The target is a DUF4248 domain-containing protein from Bacteroides.

Target sequence: MKQTDYEWMLFGCHPVSDVAMAYCSCEHATSSTRAFRKLVKLYPRLYEALCRYGYTERTTTLVPLQIAAIIREWGMPGEAFLEGQKRFKEEKY

Starting binder: SNMLLLNAIKNATKHLIDQAKANKGDPKKAFKGAVKGSKNIVNAAEDIGEKELIKKSKKFHKQIKAAGEDPDKIIKLAKKFLKQLKAL

Co-folded model of the target and the binder:
């Protein structure tokens, strides 16, 4: 179990890779980023908000509004991942 | 929470100020960035659904558009808006 304190996400801009690592926990940052980009598309309300706030597939740095949209949909990392998995499972099955 | 969402808009406003300062030498770029940034803040306020936040954010966006290619005025307006956000 890695870092559980993700309060840094509440302030400033952060690389997509850092945010992706917080939610997806893949072995490598590039794998986590790829997984994150796929994951946000499975949440239509989140993806729409991200795009309304300037997100594209070429985005490398997330701005505060984009990060807030993620936290609003998924909660802070850890908690949000468990809740997101539950909703994803329900929508698929 | 409301505090989480309000802090995100405060941080977006700080970013807008920083970008306007960085682009003082390019007033058109400073203006275009500020218009987009303030529009994104309005969109976020509407998505949050807080009535007073929406009202103040829309006023801020209008003020930025009226300021034009004047980075110093853009910075002044954004600092004032940030103070208003801190009072909420």
């Amino acid at each position: 179990m890695k870092q559980t304190d993700y309060e840094w996400m509440l302030f400033g801009c952060h690389p997509v890779s850092d945010v992706a690592m917080a939610y997806c926990s893949c072995e490598h940052a590039t794998s986590s980023t790829r997984a994150f980009r796929k994951l946000v598309k499975l949440y239509p309300r989140l993806y729409e908000a991200l795009c309304r706030y300037g997100y594209t597939e070429r985005t490398t740095t997330l701005v505060p509004l984009q990060i807030a949209a993620i936290i609003r949909e998924w909660g802070m990392p850890g908690e949000a991942f468990l809740e997101g998995q539950k909703r994803f499972k329900e929508e698929k099955y | 929470s409301n505090m989480l969402l309000l802090n995100a808009i405060k941080n977006a406003t700080k970013h807008l100020i920083d970008q306007a300062k960085a682009n003082k030498g390019d007033p058109k770029k400073a203006f275009k960035g500020a218009v987009k940034g303030s529009k994104n803040i309005v969109n976020a306020a509407e998505d949050i659904g807080e009535k007073e936040l929406i009202k103040k954010s829309k006023k801020f966006h209008k003020q930025i558009k009226a300021a034009g290619e004047d980075p110093d005025k853009i910075i002044k307006l954004a600092k004032k808006f940030l103070k208003q956000l801190k009072a909420l």

Every structure and every effect on binding described here is a computer prediction, not a measurement.

## Candidate 1

We begin in the binder's second helix, changing asparagine 40 to phenylalanine, and the result is a large predicted gain. Asn40 rests against the target's Tyr53. Phe40 keeps that contact and also reaches Gly54 in the adjoining loop. Glycine has no side chain, so a broad ring can plausibly lie close to it while covering the tyrosine. This design becomes the incumbent, the one to beat.

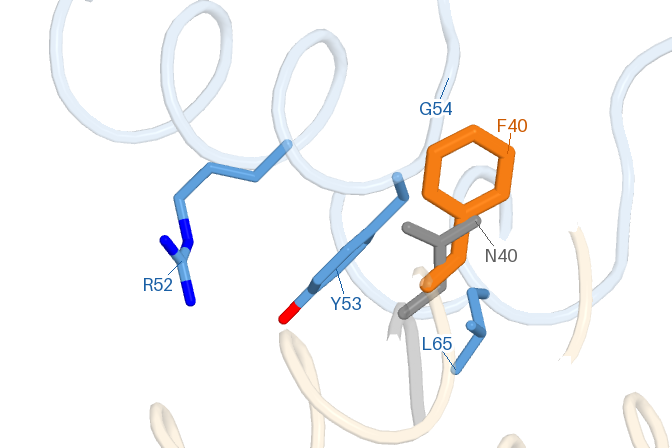
Asparagine 40 to phenylalanine near the target's Arg52, Tyr53, Gly54 and Leu65, with the old side chain gray, the new one orange and target residues blue. In every panel, a dashed line is a polar contact in that particular model; some don't hold up in repeat predictions, and the text doesn't count them.

## Candidate 2

Next come asparagine 11 to glutamine, in the first helix, and isoleucine 48 to alanine, in the second. Together they bring a predicted gain. Asn11 hydrogen-bonds to the backbone of the target's Leu10 and leans on Pro64. The longer Gln11 gives up that bond, keeps Pro64 and meets the target's Phe11. Position 48 has no lasting contact in either form. We cannot divide the credit, and both substitutions go forward.

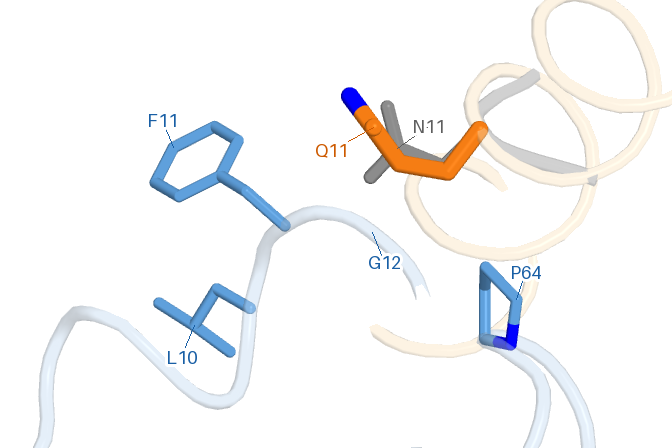
Asparagine 11 to glutamine, with the target's Leu10, Phe11, Gly12 and Pro64.

## Candidate 3

Changing glutamine 11 to leucine gives a predicted loss. Leucine holds on to the target's Pro64 but not Phe11, and the binder's His15 loses the target's Cys13. New contacts from the binder's Leu5 and Asp47 to the target's Arg72 do not compensate. Perhaps this loop edge suits a long polar side chain better than a branched hydrocarbon. Gln11 stays.

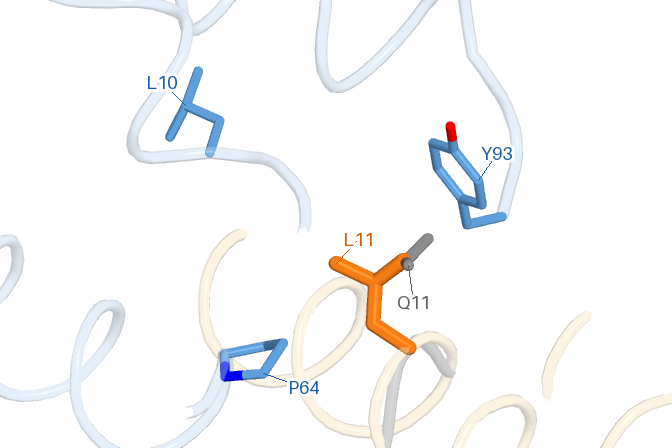
Glutamine 11 to leucine, with the old binder laid onto the new pose beside the target's Leu10, Pro64 and Tyr93.

## Candidate 4

Now take methionine 3 to aspartate and histidine 15 to asparagine, both in the first helix. The pair yields a predicted gain. Position 3 has no regular contact before or after. His15 lies against the target's Cys13, whereas the smaller Asn15 only grazes Cys13 and Pro64.

Look at what happens elsewhere on the helix. Leu5 meets the target's Arg72, Ala8 meets Pro64, and Gln11 trades its contact with the target's Phe11 for a hydrogen bond to the Leu10 backbone. The helix may be seating better, though we cannot say which substitution is responsible. Both enter the incumbent.

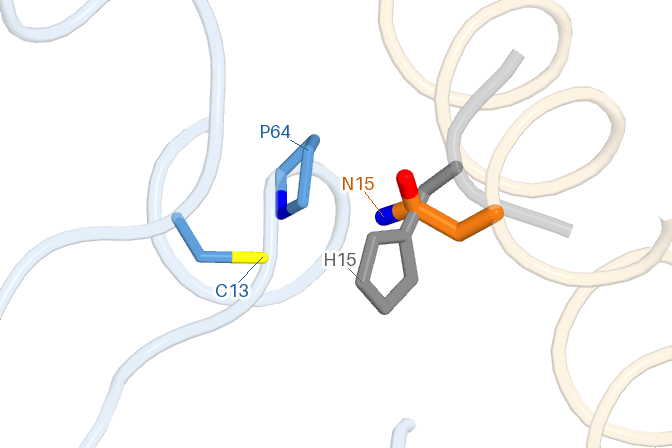
Histidine 15 to asparagine, beside the target's Cys13 and Pro64.

## Candidate 5

With isoleucine 41 to alanine and asparagine 43 to leucine, in the second helix, we see a large predicted loss. Position 41 skims the target's Leu65 either way. Asn43, however, hydrogen-bonds to Arg52 through its own backbone, also bonds to that arginine's backbone, and sits against Tyr53. Leu43 merely rests on Arg52. The first helix also gives up the contacts it has just acquired. Losing the amide is a likely cause, but these substitutions are not tested separately. Neither is kept.

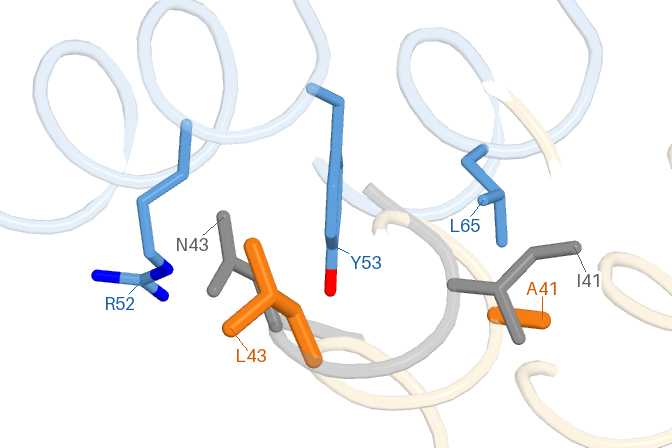
Asparagine 43 to leucine and isoleucine 41 to alanine, with the target's Arg52, Tyr53 and Leu65.

## Candidate 6

Here we have isoleucine 41 to methionine and alanine 44 to glycine, and predicted binding is essentially unchanged. Met41 is as marginal to the target's Leu65 as isoleucine is. Ala44 nestles against Tyr53 and Leu65, while glycine only brushes them. The binder's Ala12 loses Leu65, and Gln11 exchanges its Leu10 bond for contact with the target's Phe11. These contacts do not explain why the cost is so little. The incumbent stands.

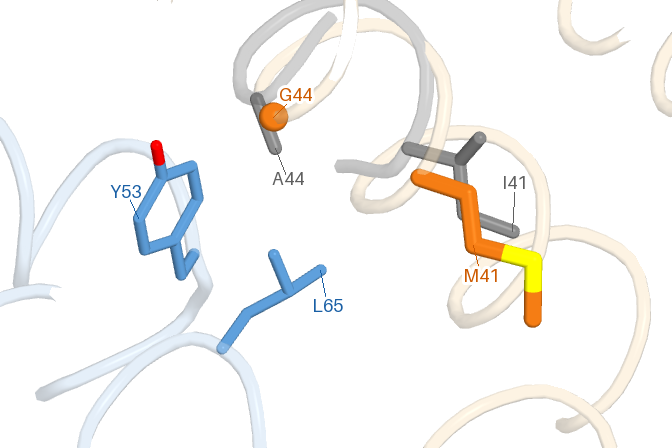
Alanine 44 to glycine and isoleucine 41 to methionine, near the target's Tyr53 and Leu65.

## Candidate 7

A large predicted loss follows from asparagine 43 to tryptophan together with aspartate 47 to leucine. The model cannot place this binder reliably, so we have only the old contacts to reason from. Asn43 hydrogen-bonds with the target's Arg52. Asp47 forms a salt bridge with that arginine and hydrogen-bonds to Tyr53 and, through its backbone, to Arg72. Putting bulky hydrophobic groups here probably dismantles that polar network. We keep Asn43 and Asp47.

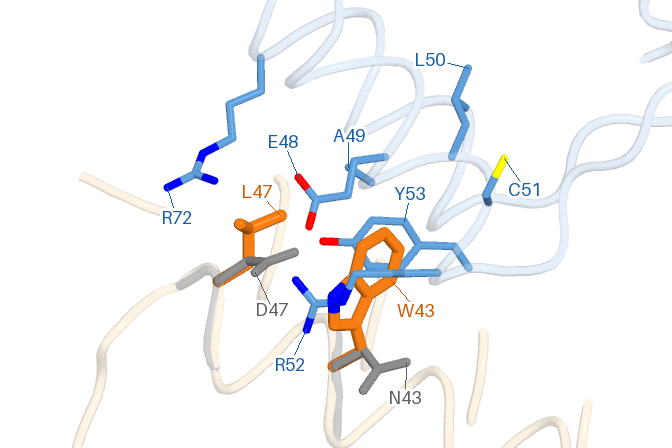
Aspartate 47 to leucine and asparagine 43 to tryptophan, laid onto the earlier pose near the target's Arg52, Tyr53 and Arg72.

## Candidate 8

Phenylalanine 40 to threonine comes out as a predicted loss. In the incumbent, the ring spans the target's Arg52, Tyr53 and Gly54, but threonine reaches only Tyr53. Notice that the binder's Asn43 also loses its Arg52 hydrogen bonds and its Tyr53 contact. The ring may therefore help hold its neighbour in position, and it stays.

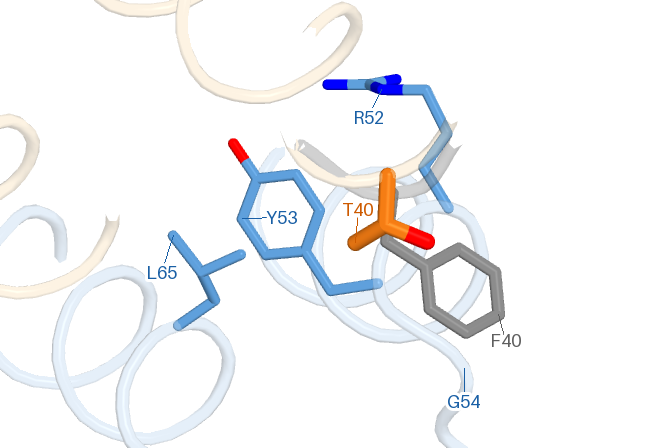
Phenylalanine 40 to threonine, with the target's Arg52, Tyr53, Gly54 and Leu65.

## Candidate 9

Glutamine 19 to lysine, in the first helix, makes no appreciable difference to the prediction. Neither residue keeps contact with the target, so the added charge presumably just meets solvent. The incumbent carries on.

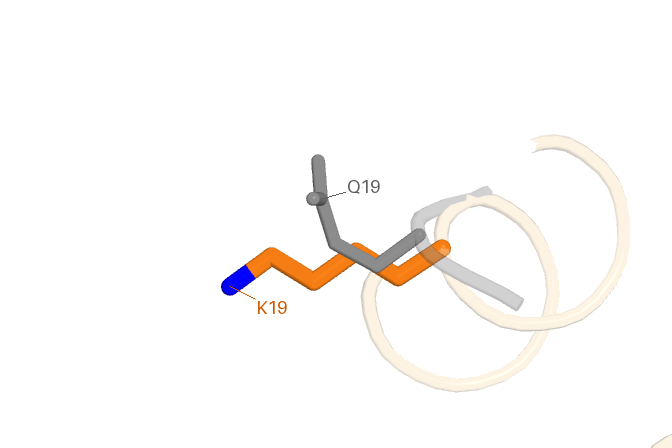
Glutamine 19 to lysine, with no target residue near enough to draw.

## Candidate 10

We now combine phenylalanine 40 to glutamine with isoleucine 41 to methionine, and get a predicted loss. Gln40 touches the target's Tyr53 and hydrogen-bonds to its backbone, but lets go of Arg52 and Gly54. Met41 remains at the fringe of Leu65. The binder's Gln11 regains the target's Phe11, while Leu5 loses Arg72 and Asn43 again loses its bonds to Arg52. The resemblance to the threonine candidate suggests that a new hydrogen bond cannot replace the ring's coverage. Both substitutions are dropped.

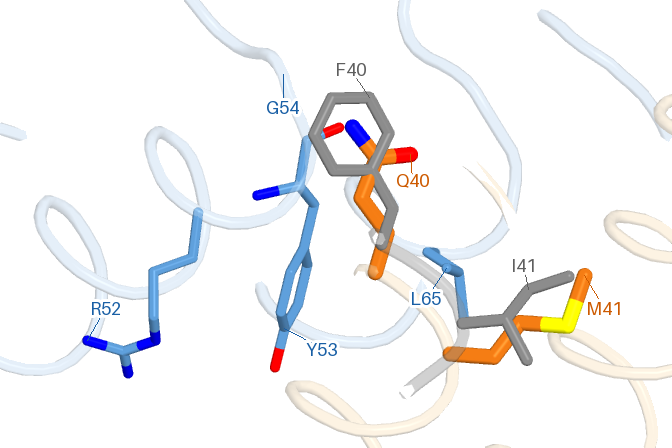
Phenylalanine 40 to glutamine and isoleucine 41 to methionine, beside the target's Arg52, Tyr53, Gly54 and Leu65.

## Candidate 11

Serine 1 to aspartate, at the binder's tip, and glutamate 46 to aspartate, in the second helix, produce a predicted loss. Position 1 hardly reaches the target's Arg72 in either form. Glu46 makes a salt bridge with Arg52, while Asp46 has no lasting contact. The charge is the same, so the shorter reach is the likely problem, although position 1 may contribute. The incumbent is retained.

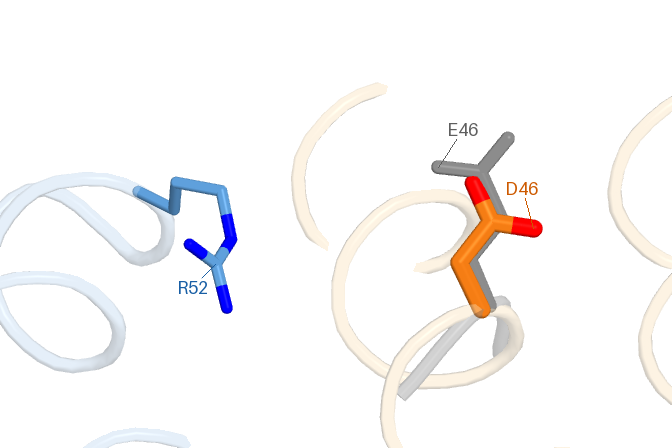
Glutamate 46 to aspartate, with the target's Arg52.

## Candidate 12

For alanine 44 to histidine, the predicted loss is large. Alanine's methyl group fits against the target's Tyr53 and Leu65, and with histidine no dependable complex emerges. Recall that glycine, alongside Met41, is tolerated here. The space seems to accept a smaller residue but not a ring, so Ala44 remains.

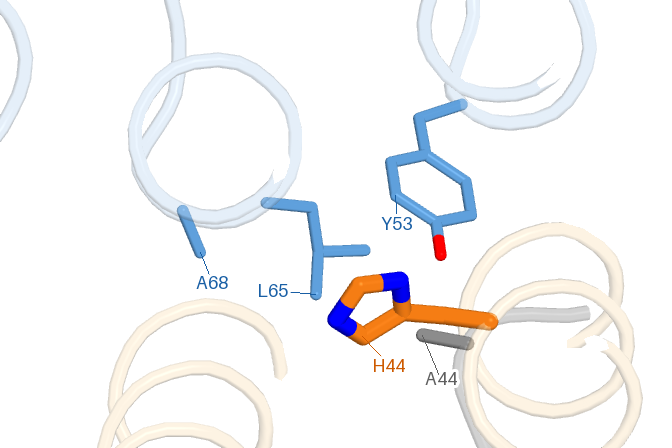
Alanine 44 to histidine, laid onto the earlier pose among the target's Tyr53, Leu65 and Ala68.

## Candidate 13

In the first helix, leucine 4 to valine plus alanine 8 to valine gives a large predicted loss. Leu4 lies across the target's Ala68, Ile71 and Arg72, and Ala8 tucks against Pro64 and Leu65. The new binder's placement is too uncertain to read. Valine could be too short at position 4 or too bulky at position 8, and it also favors helices less than either original residue. We keep neither substitution.

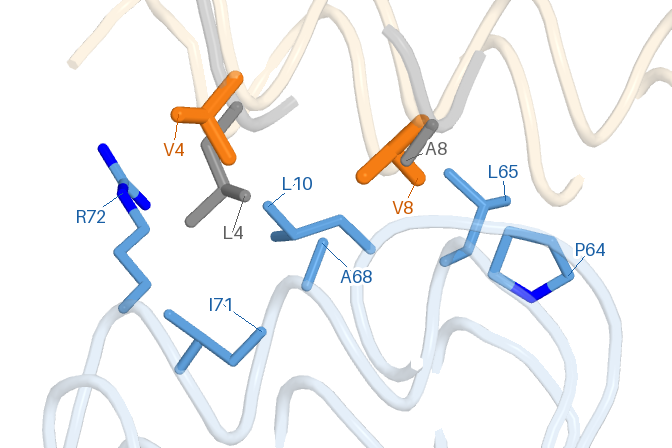
Leucine 4 to valine and alanine 8 to valine, laid onto the earlier pose by the target's Pro64, Leu65, Ala68, Ile71 and Arg72.

## Candidate 14

Changing glutamine 11 to aspartate leads to a large predicted loss. The incumbent's Gln11 hydrogen-bonds to the backbone of the target's Leu10 and Gly12. Asp11 retains only the Pro64 contact, and the binder's Ala8 comes away from that proline. An amide can donate hydrogen bonds to backbone carbonyls, whereas a carboxylate cannot, which may be the difference. Gln11 is kept.

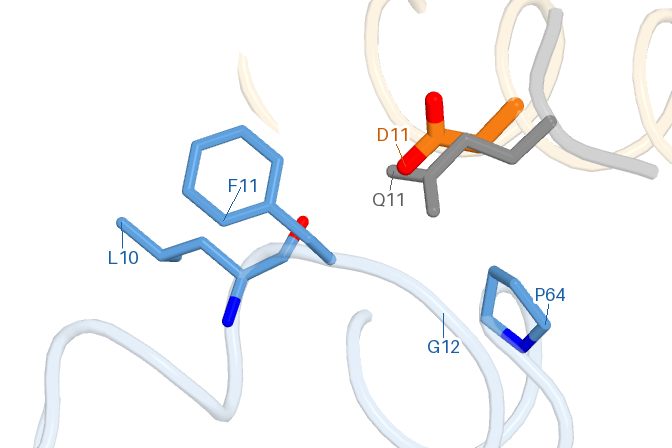
Glutamine 11 to aspartate, with the target's Leu10, Phe11, Gly12 and Pro64.

## Candidate 15

Glutamine 11 to glutamate, paired with isoleucine 41 to phenylalanine, also registers a large predicted loss. There is no trustworthy arrangement to inspect. Glutamate has glutamine's length but lacks its donor for the target's backbone at Leu10 and Gly12, which fits the aspartate result. Still, a ring at position 41 might crowd the target's Leu65, so the cause remains open. The incumbent holds.

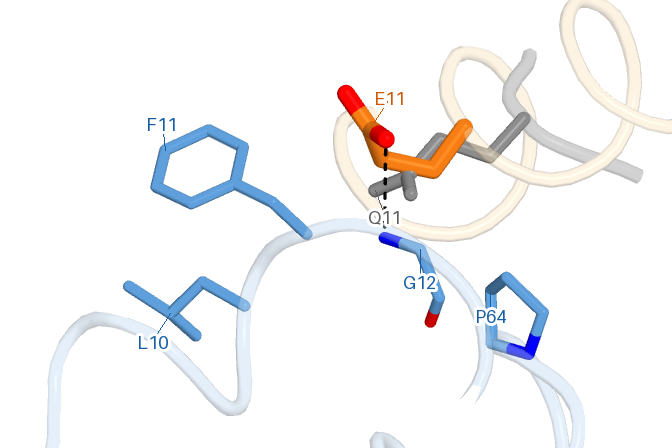
Glutamine 11 to glutamate, beside the target's Leu10, Phe11, Gly12 and Pro64.

## Candidate 16

Leucine 4 to glutamine and aspartate 47 to asparagine together incur a large predicted loss. Again the model settles on no convincing complex. Glutamine brings a polar group to where Leu4 covers the target's Ala68 and Ile71, and asparagine removes the charge that pairs with Arg52. Either could be damaging, and neither is carried forward.

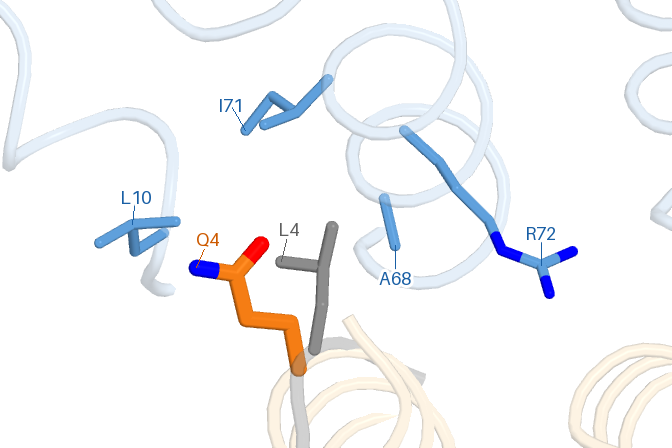
Leucine 4 to glutamine, laid onto the earlier pose near the target's Leu10, Ala68, Ile71 and Arg72.

## What the predictions favor

The best design overall is candidate 4, with Asp3, Gln11, Asn15, Phe40 and Ala48. It has a confidently modelled interface and a large predicted gain over the start.

Final binder: SNDLLLNAIKQATKNLIDQAKANKGDPKKAFKGAVKGSKFIVNAAEDAGEKELIKKSKKFHKQIKAAGEDPDKIIKLAKKFLKQLKAL

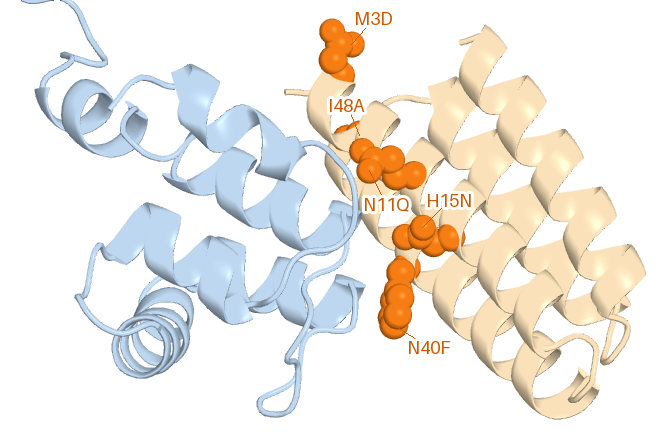
The whole final complex, with the target pale blue, the binder pale orange and side chains that differ from the start as orange spheres.

So what does this target want? On the binder's second helix, the predictions favor an aromatic ring at position 40, spread over the target's Arg52, Tyr53 and Gly54. That is our clearest single improvement. Position 44 should stay small against Tyr53 and Leu65. Around Arg52, they favor the amide of Asn43, the reach of Glu46 and the charge of Asp47, though each is tested only alongside another substitution.

On the first helix, they favor a neutral amide at position 11, with glutamine bonding to the target's Leu10 and Gly12 backbone. The best design also keeps a full-length hydrophobic side chain at position 4 against Ala68 and Ile71, Leu5 against Arg72, and small alanines at 8 and 12 over the Pro64 and Leu65 patch.

The predictions argue against an acid or leucine at position 11, a polar replacement for the ring at 40, bulk at 44, and hydrophobic replacements for the polar residues that engage Arg52.